Designing an antibody against a Pseudomonas transcriptional regulator

An arginine projects from a helix of the target, a transcriptional regulator from Pseudomonas, beside a patch of leucines. The binder is an antibody Fv, numbered sequentially along each chain. Every structure and outcome here comes from computation, not experiment.

Target: MSTPLIVNSRQAFQANVIAGASANWMLHPGIQFRVQEEAQAQGIALRLEPQAVSRSQLYRALELRFERPQDFACCYLFLDPERALVIWQALPPNPDSAVLESLETAALSLAGLECLAPAPSSAIVRPCT

Starting binder: VH: QVQLQESGPGLVKPSETLSLTCTVSGGSIRGRVWTWIRQPPGKGLEWIGYILFFEFPYYNPSLKSRVTISVDTSKSQFSLKLSSVTAADTAVYYCATDLDTDSLLDFYLDVWGHGTTVTVSS VL: DIQMTQSPSSVSASVGDRVTITCRASQGKKPVVAWYQQKPGKAPKLLIYATNNLQSGVPSRFSGSGSGTDFTLTISSLQPEDFATYYCQQVFSPPYTFGQGTKVEIK

Structure prediction before any mutation:
Amino acid sequence: MSTPLIVNSRQAFQANVIAGASANWMLHPGIQFRVQEEAQAQGIALRLEPQAVSRSQLYRALELRFERPQDFACCYLFLDPERALVIWQALPPNPDSAVLESLETAALSLAGLECLAPAPSSAIVRPCT
Amino acid sequence: QVQLQESGPGLVKPSETLSLTCTVSGGSIRGRVWTWIRQPPGKGLEWIGYILFFEFPYYNPSLKSRVTISVDTSKSQFSLKLSSVTAADTAVYYCATDLDTDSLLDFYLDVWGHGTTVTVSS
Amino acid sequence: DIQMTQSPSSVSASVGDRVTITCRASQGKKPVVAWYQQKPGKAPKLLIYATNNLQSGVPSRFSGSGSGTDFTLTISSLQPEDFATYYCQQVFSPPYTFGQGTKVEIK
């Protein structure tokens, strides 16, 4: 087993995932995307350490899953053994950047963290408020 | 002000399942940490476990194979089930919730029920 | 699991005395504790949270301190209503274990 590569950009993360490699994309202290296996399936996990997530954020994520199942049915929410919140989605075969960006956007939207998403290559990112 | 009241049978036979309910009034059952604690006669407090937001339980490893904590939001209740009980499970059982904070790290038990005595006896 | 060891197991004291109760965690880099008071036949009452923060409605004669693995509850001038059993609880790593208790009795 190889140690996952730590990257600091969306492009580097997606390139590694497309190549079938493990990578950890650090978005913010205590907040990362990583490749993670669940139930023998590879997936993308947004992982929020407990100090980086509030009760309101977790509760809101649960409400969104209930209120908008069409948008978030592929998102699995759980707490891992370190009590981090994980939002996991299975990877389809041979993912491209558009698919990965869609998965990343869904996880960030569910977590209320849209402001941490880097802009698409042609858009301006607004800070969270 | 949130208020908690335990209810359930006071006598349970060995090998059976102890089942207790905590009724929440004076506030929302949402967005809180719901905890069970017990105290055997003449002894100290033992933390049993909690459930966070009706979905994320955490149990004391010494009990986790026998314990289930769940929430019924429609009845504003959370419950404790402890299977395969013995005389060692005789105790006063308390339900409790924490300070109303936004933190996922520290759960300080601010509000307690009055306690209900459960005796495990033939 | 983190064990919490309280000392003393009991203390006999008079009204006006300064009482100090200690609690030691078996491990932990930044443990955080709570302190509870329990009178006979009653549920515990939260006194101190986050090691040194006084809960609303608790008299200022109660104070908490500590760092590392060692924590202290102090009652600066014991009052008649303070004769009770006191518990510490670690709240940084579940299971959130309690100390075994310290009974404060009238001398």

Each mutant is built on, and compared with, the baseline: the best design so far.

What's the verdict on heavy F53Y/D102I with light Y96A? Prediction: very unfavourable, with far weaker binding. In the baseline, heavy Phe53 lies against the target's Arg55 helix, heavy Asp102 hydrogen-bonds to target Arg55 and Ser56, and light Tyr96 to target Arg83. The mutant has no reliable pose. Removing polar side chains may hurt, but no edit is isolated.

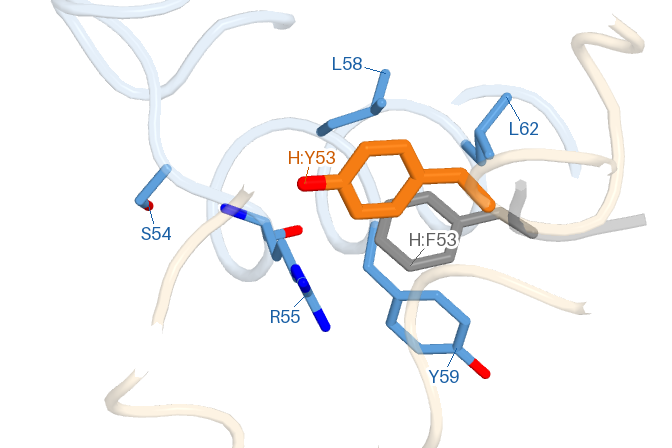
Heavy F53Y, overlaid on the earlier pose near target Arg55 and Tyr59, with the old side chain gray, the new orange and target residues blue. Each close-up shows one of several predicted models, with close polar atoms joined by dashes; the description keeps to bonds found in a majority of the models.

Only gains in predicted binding are worth keeping, so does heavy G31L/F56L with light P94L qualify? Prediction: it doesn't; binding is flat. Heavy Leu31 gains a backbone hydrogen bond to target Arg55, and light Leu94 trades contact with target Arg83 for a backbone bond to Pro81. Heavy Leu56, however, loses the phenylalanine's reach to target Phe78 and Leu79. Gains and losses plausibly cancel.

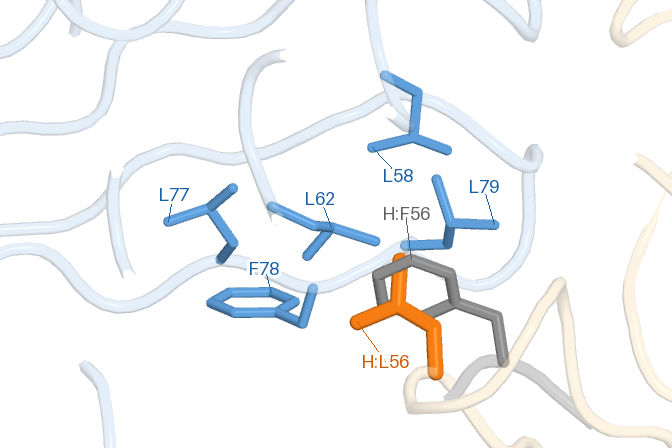
Heavy F56L beside target Leu58, Leu62, Phe78 and Leu79.

True or false: heavy D98K/L104Y is expected to bind less tightly than the baseline. Prediction: true, far less tightly. Heavy Asp98 forms a salt bridge with target Arg55, and heavy Leu104 nestles alongside. The mutant cannot be placed with confidence. Lysine probably repels the arginine, and tyrosine may be too bulky.

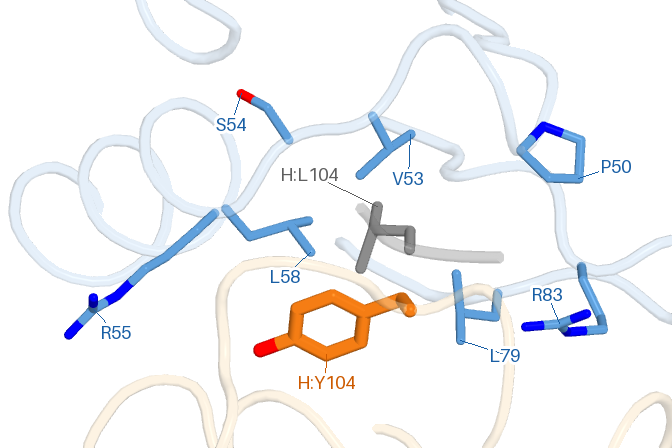
Heavy L104Y among target Val53, Arg55 and Leu58.

Would heavy R30I/L104M leave modelled binding unaffected? Prediction: no, binding would rise. In CDR-H3, Met104 keeps the leucine's contacts, adds target Pro50 and Leu79, and makes a backbone hydrogen bond to target Arg83 as heavy Leu105 loses one. Heavy Ile30 still touches target Tyr59 but gives up the arginine's hydrogen bond to it and salt bridge to target Glu63. Methionine's flexible reach may outweigh those losses. Both edits enter the baseline.

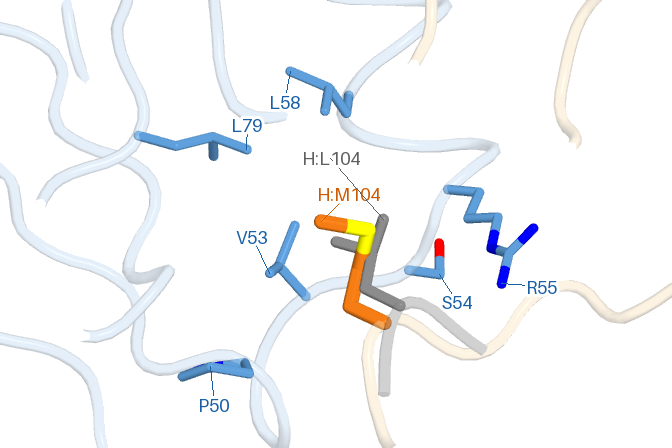
Heavy L104M with target Pro50, Leu58 and Leu79.

Would heavy F56W/D102L be a step backward? Prediction: yes, binding worsens sharply. Heavy Phe56 in CDR-H2 rests among target Leu58, Leu62, Phe78 and Leu79, while heavy Asp102 bonds to the start of the helix. No dependable pose emerges. Tryptophan may crowd the patch, and leucine has no side-chain oxygen to offer target Ser56.

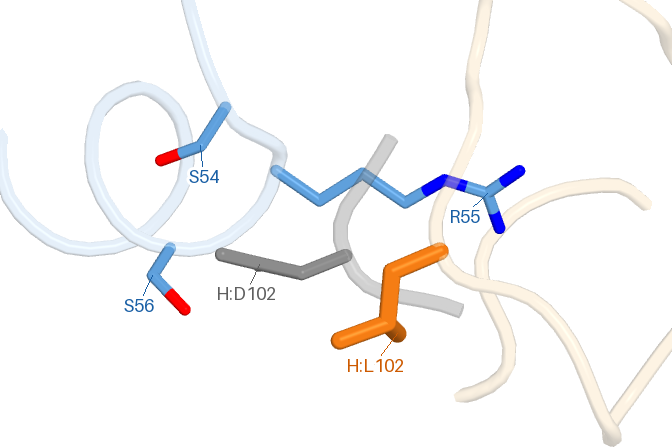
Heavy D102L, overlaid on the earlier pose by target Ser54, Arg55 and Ser56.

What's the verdict on heavy S103F/D106Q with light F92W? Prediction: strongly unfavourable for binding. In the baseline, heavy Ser103 and light Phe92 bond through their backbones to target Arg55 and Arg83 respectively, and heavy Asp106 has no lasting contact. The mutant's placement is uncertain. Those contacts don't explain the loss, though altered loop shapes could.

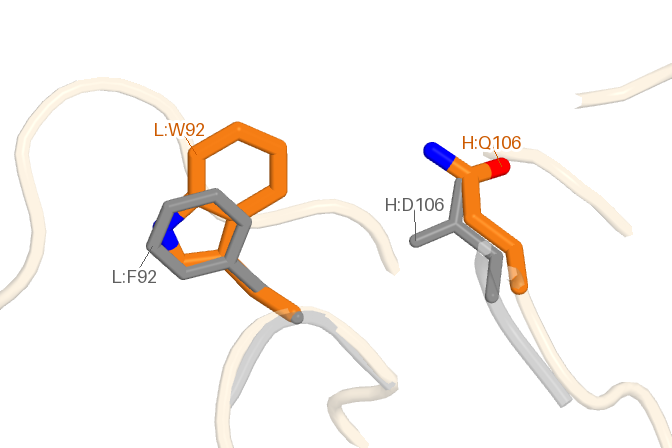
Light F92W and heavy D106Q, overlaid on the earlier pose, with no target residue near enough to draw.

Does heavy F53M/F107W earn a place by raising predicted binding? Prediction: it doesn't; binding stays about level. Heavy Met53 meets the same target residues as the phenylalanine: Arg55, Leu58, Tyr59 and Leu62. Heavy position 107 only grazes the target with either ring. A hydrophobic chain apparently can stand in at 53.

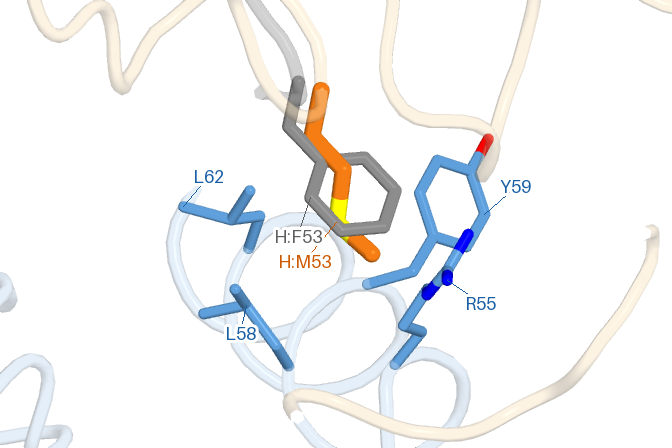
Heavy F53M against target Arg55, Leu58, Tyr59 and Leu62.

True or false: heavy L52Q/F56Y weakens modelled binding. Prediction: true, by a wide margin. Heavy Leu52 only brushes target Leu58, whereas heavy Phe56 sits in the hydrophobic patch. The mutant finds no convincing pose. Both edits bring polar groups toward greasy surface, where shedding water is probably costly.

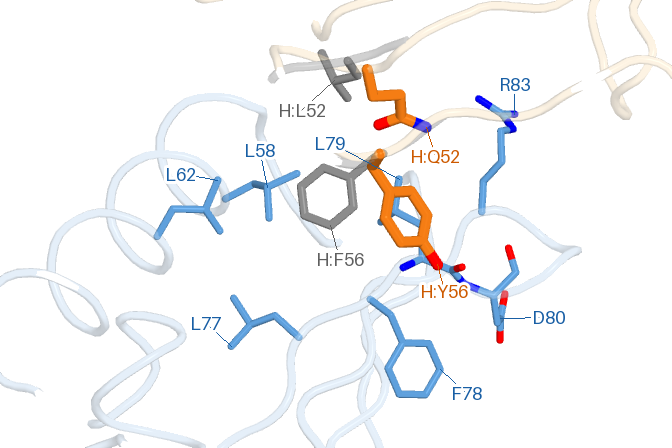
Heavy F56Y/L52Q, overlaid on the earlier pose near target Leu58, Leu62 and Leu79.

Is computed binding indifferent to heavy G31N/F107W with light P94A? Prediction: no, binding goes up. Heavy Trp107 now lies against target Arg83, and heavy Asn31 keeps the backbone bond to target Arg55 that glycine has in the baseline. Light Ala94 leaves target Arg83 to touch Pro81 and hydrogen-bond with its backbone, plausibly using the amide hydrogen that proline lacks. Since F107W and that bond each appear earlier without a gain, credit belongs to the combination. All three edits are carried forward.

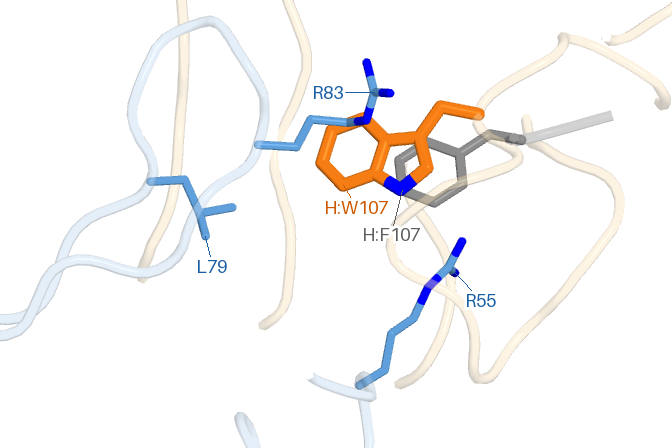
Heavy F107W near target Arg55, Leu79 and Arg83.

Would heavy Y58N with light Y96F set the binder back? Prediction: no, binding takes a step forward. Heavy Asn58 loses the tyrosine's contact with target Pro81 and merely skims Leu79 and Asp80. Light Phe96 stays against target Arg83 but forfeits hydrogen bonds to it and to the Pro81 backbone. These contacts don't account for the gain. The pair joins the baseline.

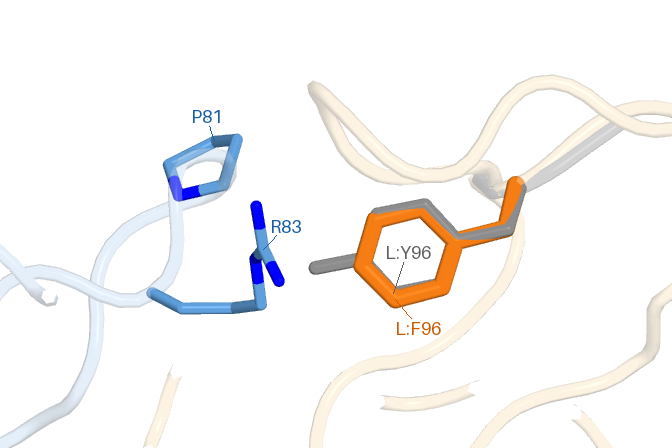
Light Y96F beside target Pro81 and Arg83.

What's the verdict on heavy F53N with light V91I? Prediction: neutral, with binding essentially unchanged. Heavy Asn53 retains only target Tyr59 of the phenylalanine's partners, while light Ile91 preserves valine's backbone bond to target Arg83. New contacts elsewhere may compensate, including heavy Phe56 with target Leu85 and heavy Asp102 with target Ser54.

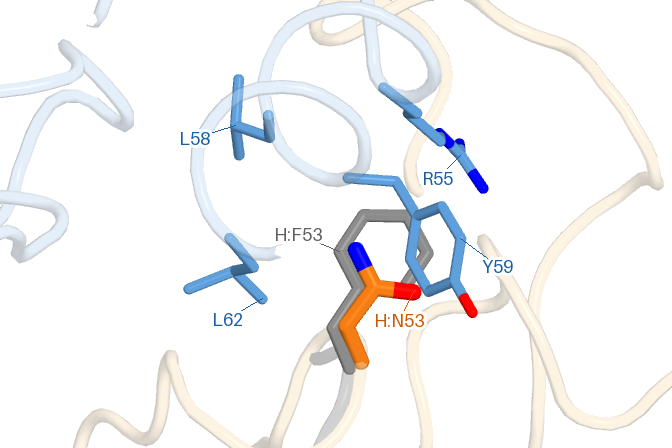
Heavy F53N near target Arg55, Leu58, Tyr59 and Leu62.

If only better predicted binders are kept, does heavy F56Y with light A94E qualify? Prediction: it doesn't; binding goes down. Heavy Tyr56 holds target Leu62 and Leu77 but loses Leu58, Phe78 and Leu79, and heavy Phe53 slips off target Arg55 and Leu58. Light Glu94 keeps alanine's hold on target Pro81, so the tyrosine's hydroxyl is the likelier culprit.

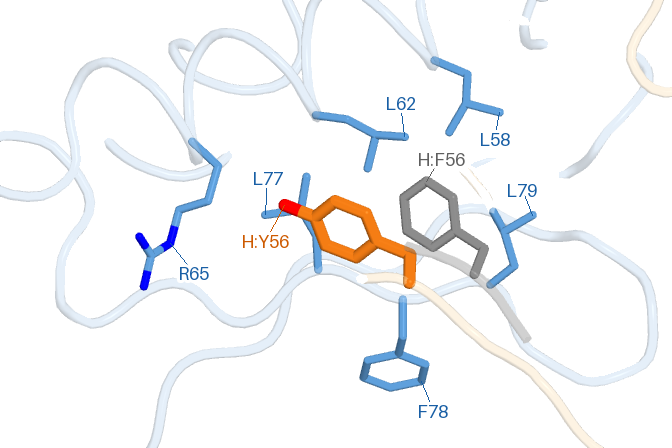
Heavy F56Y with target Leu58, Leu62, Leu77 and Leu79.

True or false: heavy L52S/S103R is expected to loosen binding. Prediction: true, and greatly. In the baseline, heavy Leu52 lightly contacts target Leu58 and Leu79, and the heavy Ser103 backbone bonds to target Arg55. The mutant's pose is unresolved. An added positive charge may sit badly in a loop that grips arginines, though either edit could be responsible.

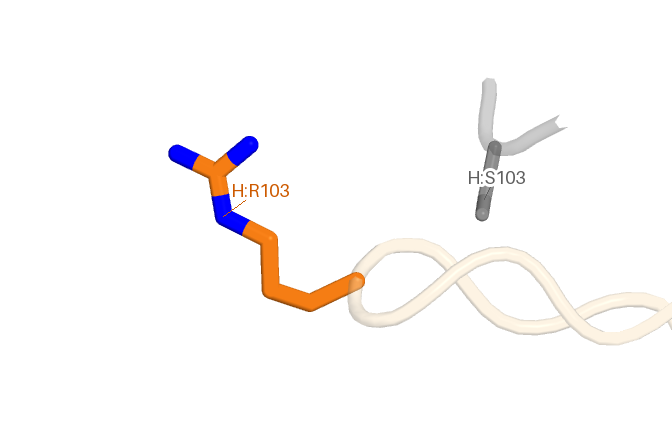
Heavy S103R, overlaid on the earlier pose, with no target residue near enough to draw.

Would heavy Y50L/F56L leave predicted binding where it is? Prediction: no, binding would drop. Heavy Leu50 loses the tyrosine's contact with target Leu79, as does heavy Met104. Heavy Leu56 keeps target Leu58, Leu62 and Leu79 but misses Leu77 and Phe78. Smaller side chains seem to underfill the patch, although F56L appears earlier in a neutral mutant and may not bear the blame alone.

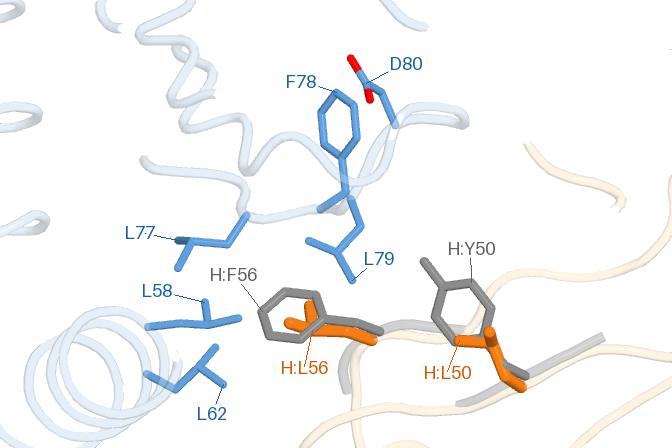
Heavy F56L/Y50L by target Leu77, Phe78 and Leu79.

Would heavy F56I/W107F be a step backward? Prediction: yes, binding falls steeply. Heavy Phe56 spans the hydrophobic patch and heavy Trp107 leans on target Arg83; with both replaced, no trustworthy pose remains. Earlier baselines manage with heavy Phe107, which casts suspicion on the short, branched isoleucine.

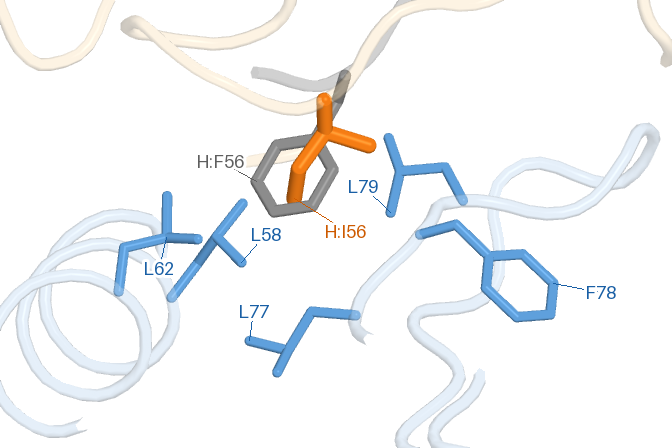
Heavy F56I near target Leu58, Leu62, Leu77 and Phe78.

The best design carries heavy R30I/G31N/Y58N/L104M/F107W and light P94A/Y96F. It has a confidently modelled interface and is predicted to bind far better than the start.

Final binder: VH: QVQLQESGPGLVKPSETLSLTCTVSGGSIINRVWTWIRQPPGKGLEWIGYILFFEFPNYNPSLKSRVTISVDTSKSQFSLKLSSVTAADTAVYYCATDLDTDSMLDWYLDVWGHGTTVTVSS VL: DIQMTQSPSSVSASVGDRVTITCRASQGKKPVVAWYQQKPGKAPKLLIYATNNLQSGVPSRFSGSGSGTDFTLTISSLQPEDFATYYCQQVFSAPFTFGQGTKVEIK

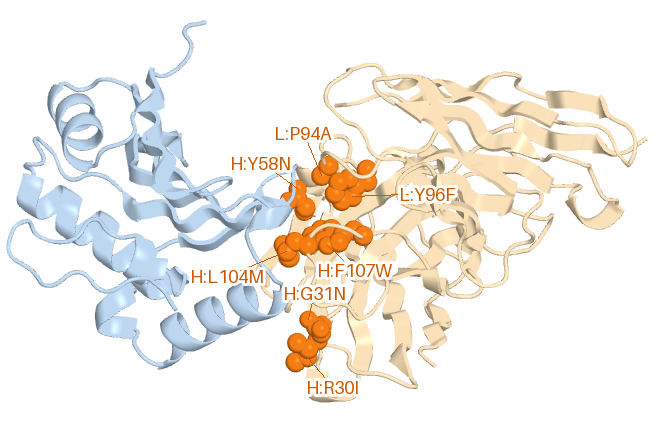
The final complex, with the target pale blue, the binder pale orange and changed side chains as orange spheres.

What does this target want? Edits always come in groups here, so single-position preferences are inferences. Around target Arg55 and Ser56, the predictions favor aspartates at heavy 98 and 102, a small serine at heavy 103, and backbone hydrogen bonds from heavy 31 and 101 to 103. On the leucine patch they favor phenylalanine at heavy 56, where no mutant with a replacement improves, supported by heavy Tyr50 and flexible Met104. Heavy 53 is more forgiving, with methionine and asparagine appearing in neutral mutants.

Target Arg83 is best served by heavy Trp107 and light Phe96, plus backbone bonds from heavy 104, heavy 105 and light 91. A non-proline residue at light 94 can bond to target Pro81. The predictions argue against positive charge at heavy 98 or 103, bulky rings at heavy 103 or 104, hydrophobic replacements for heavy Asp102, and polar groups at heavy 52 or 56.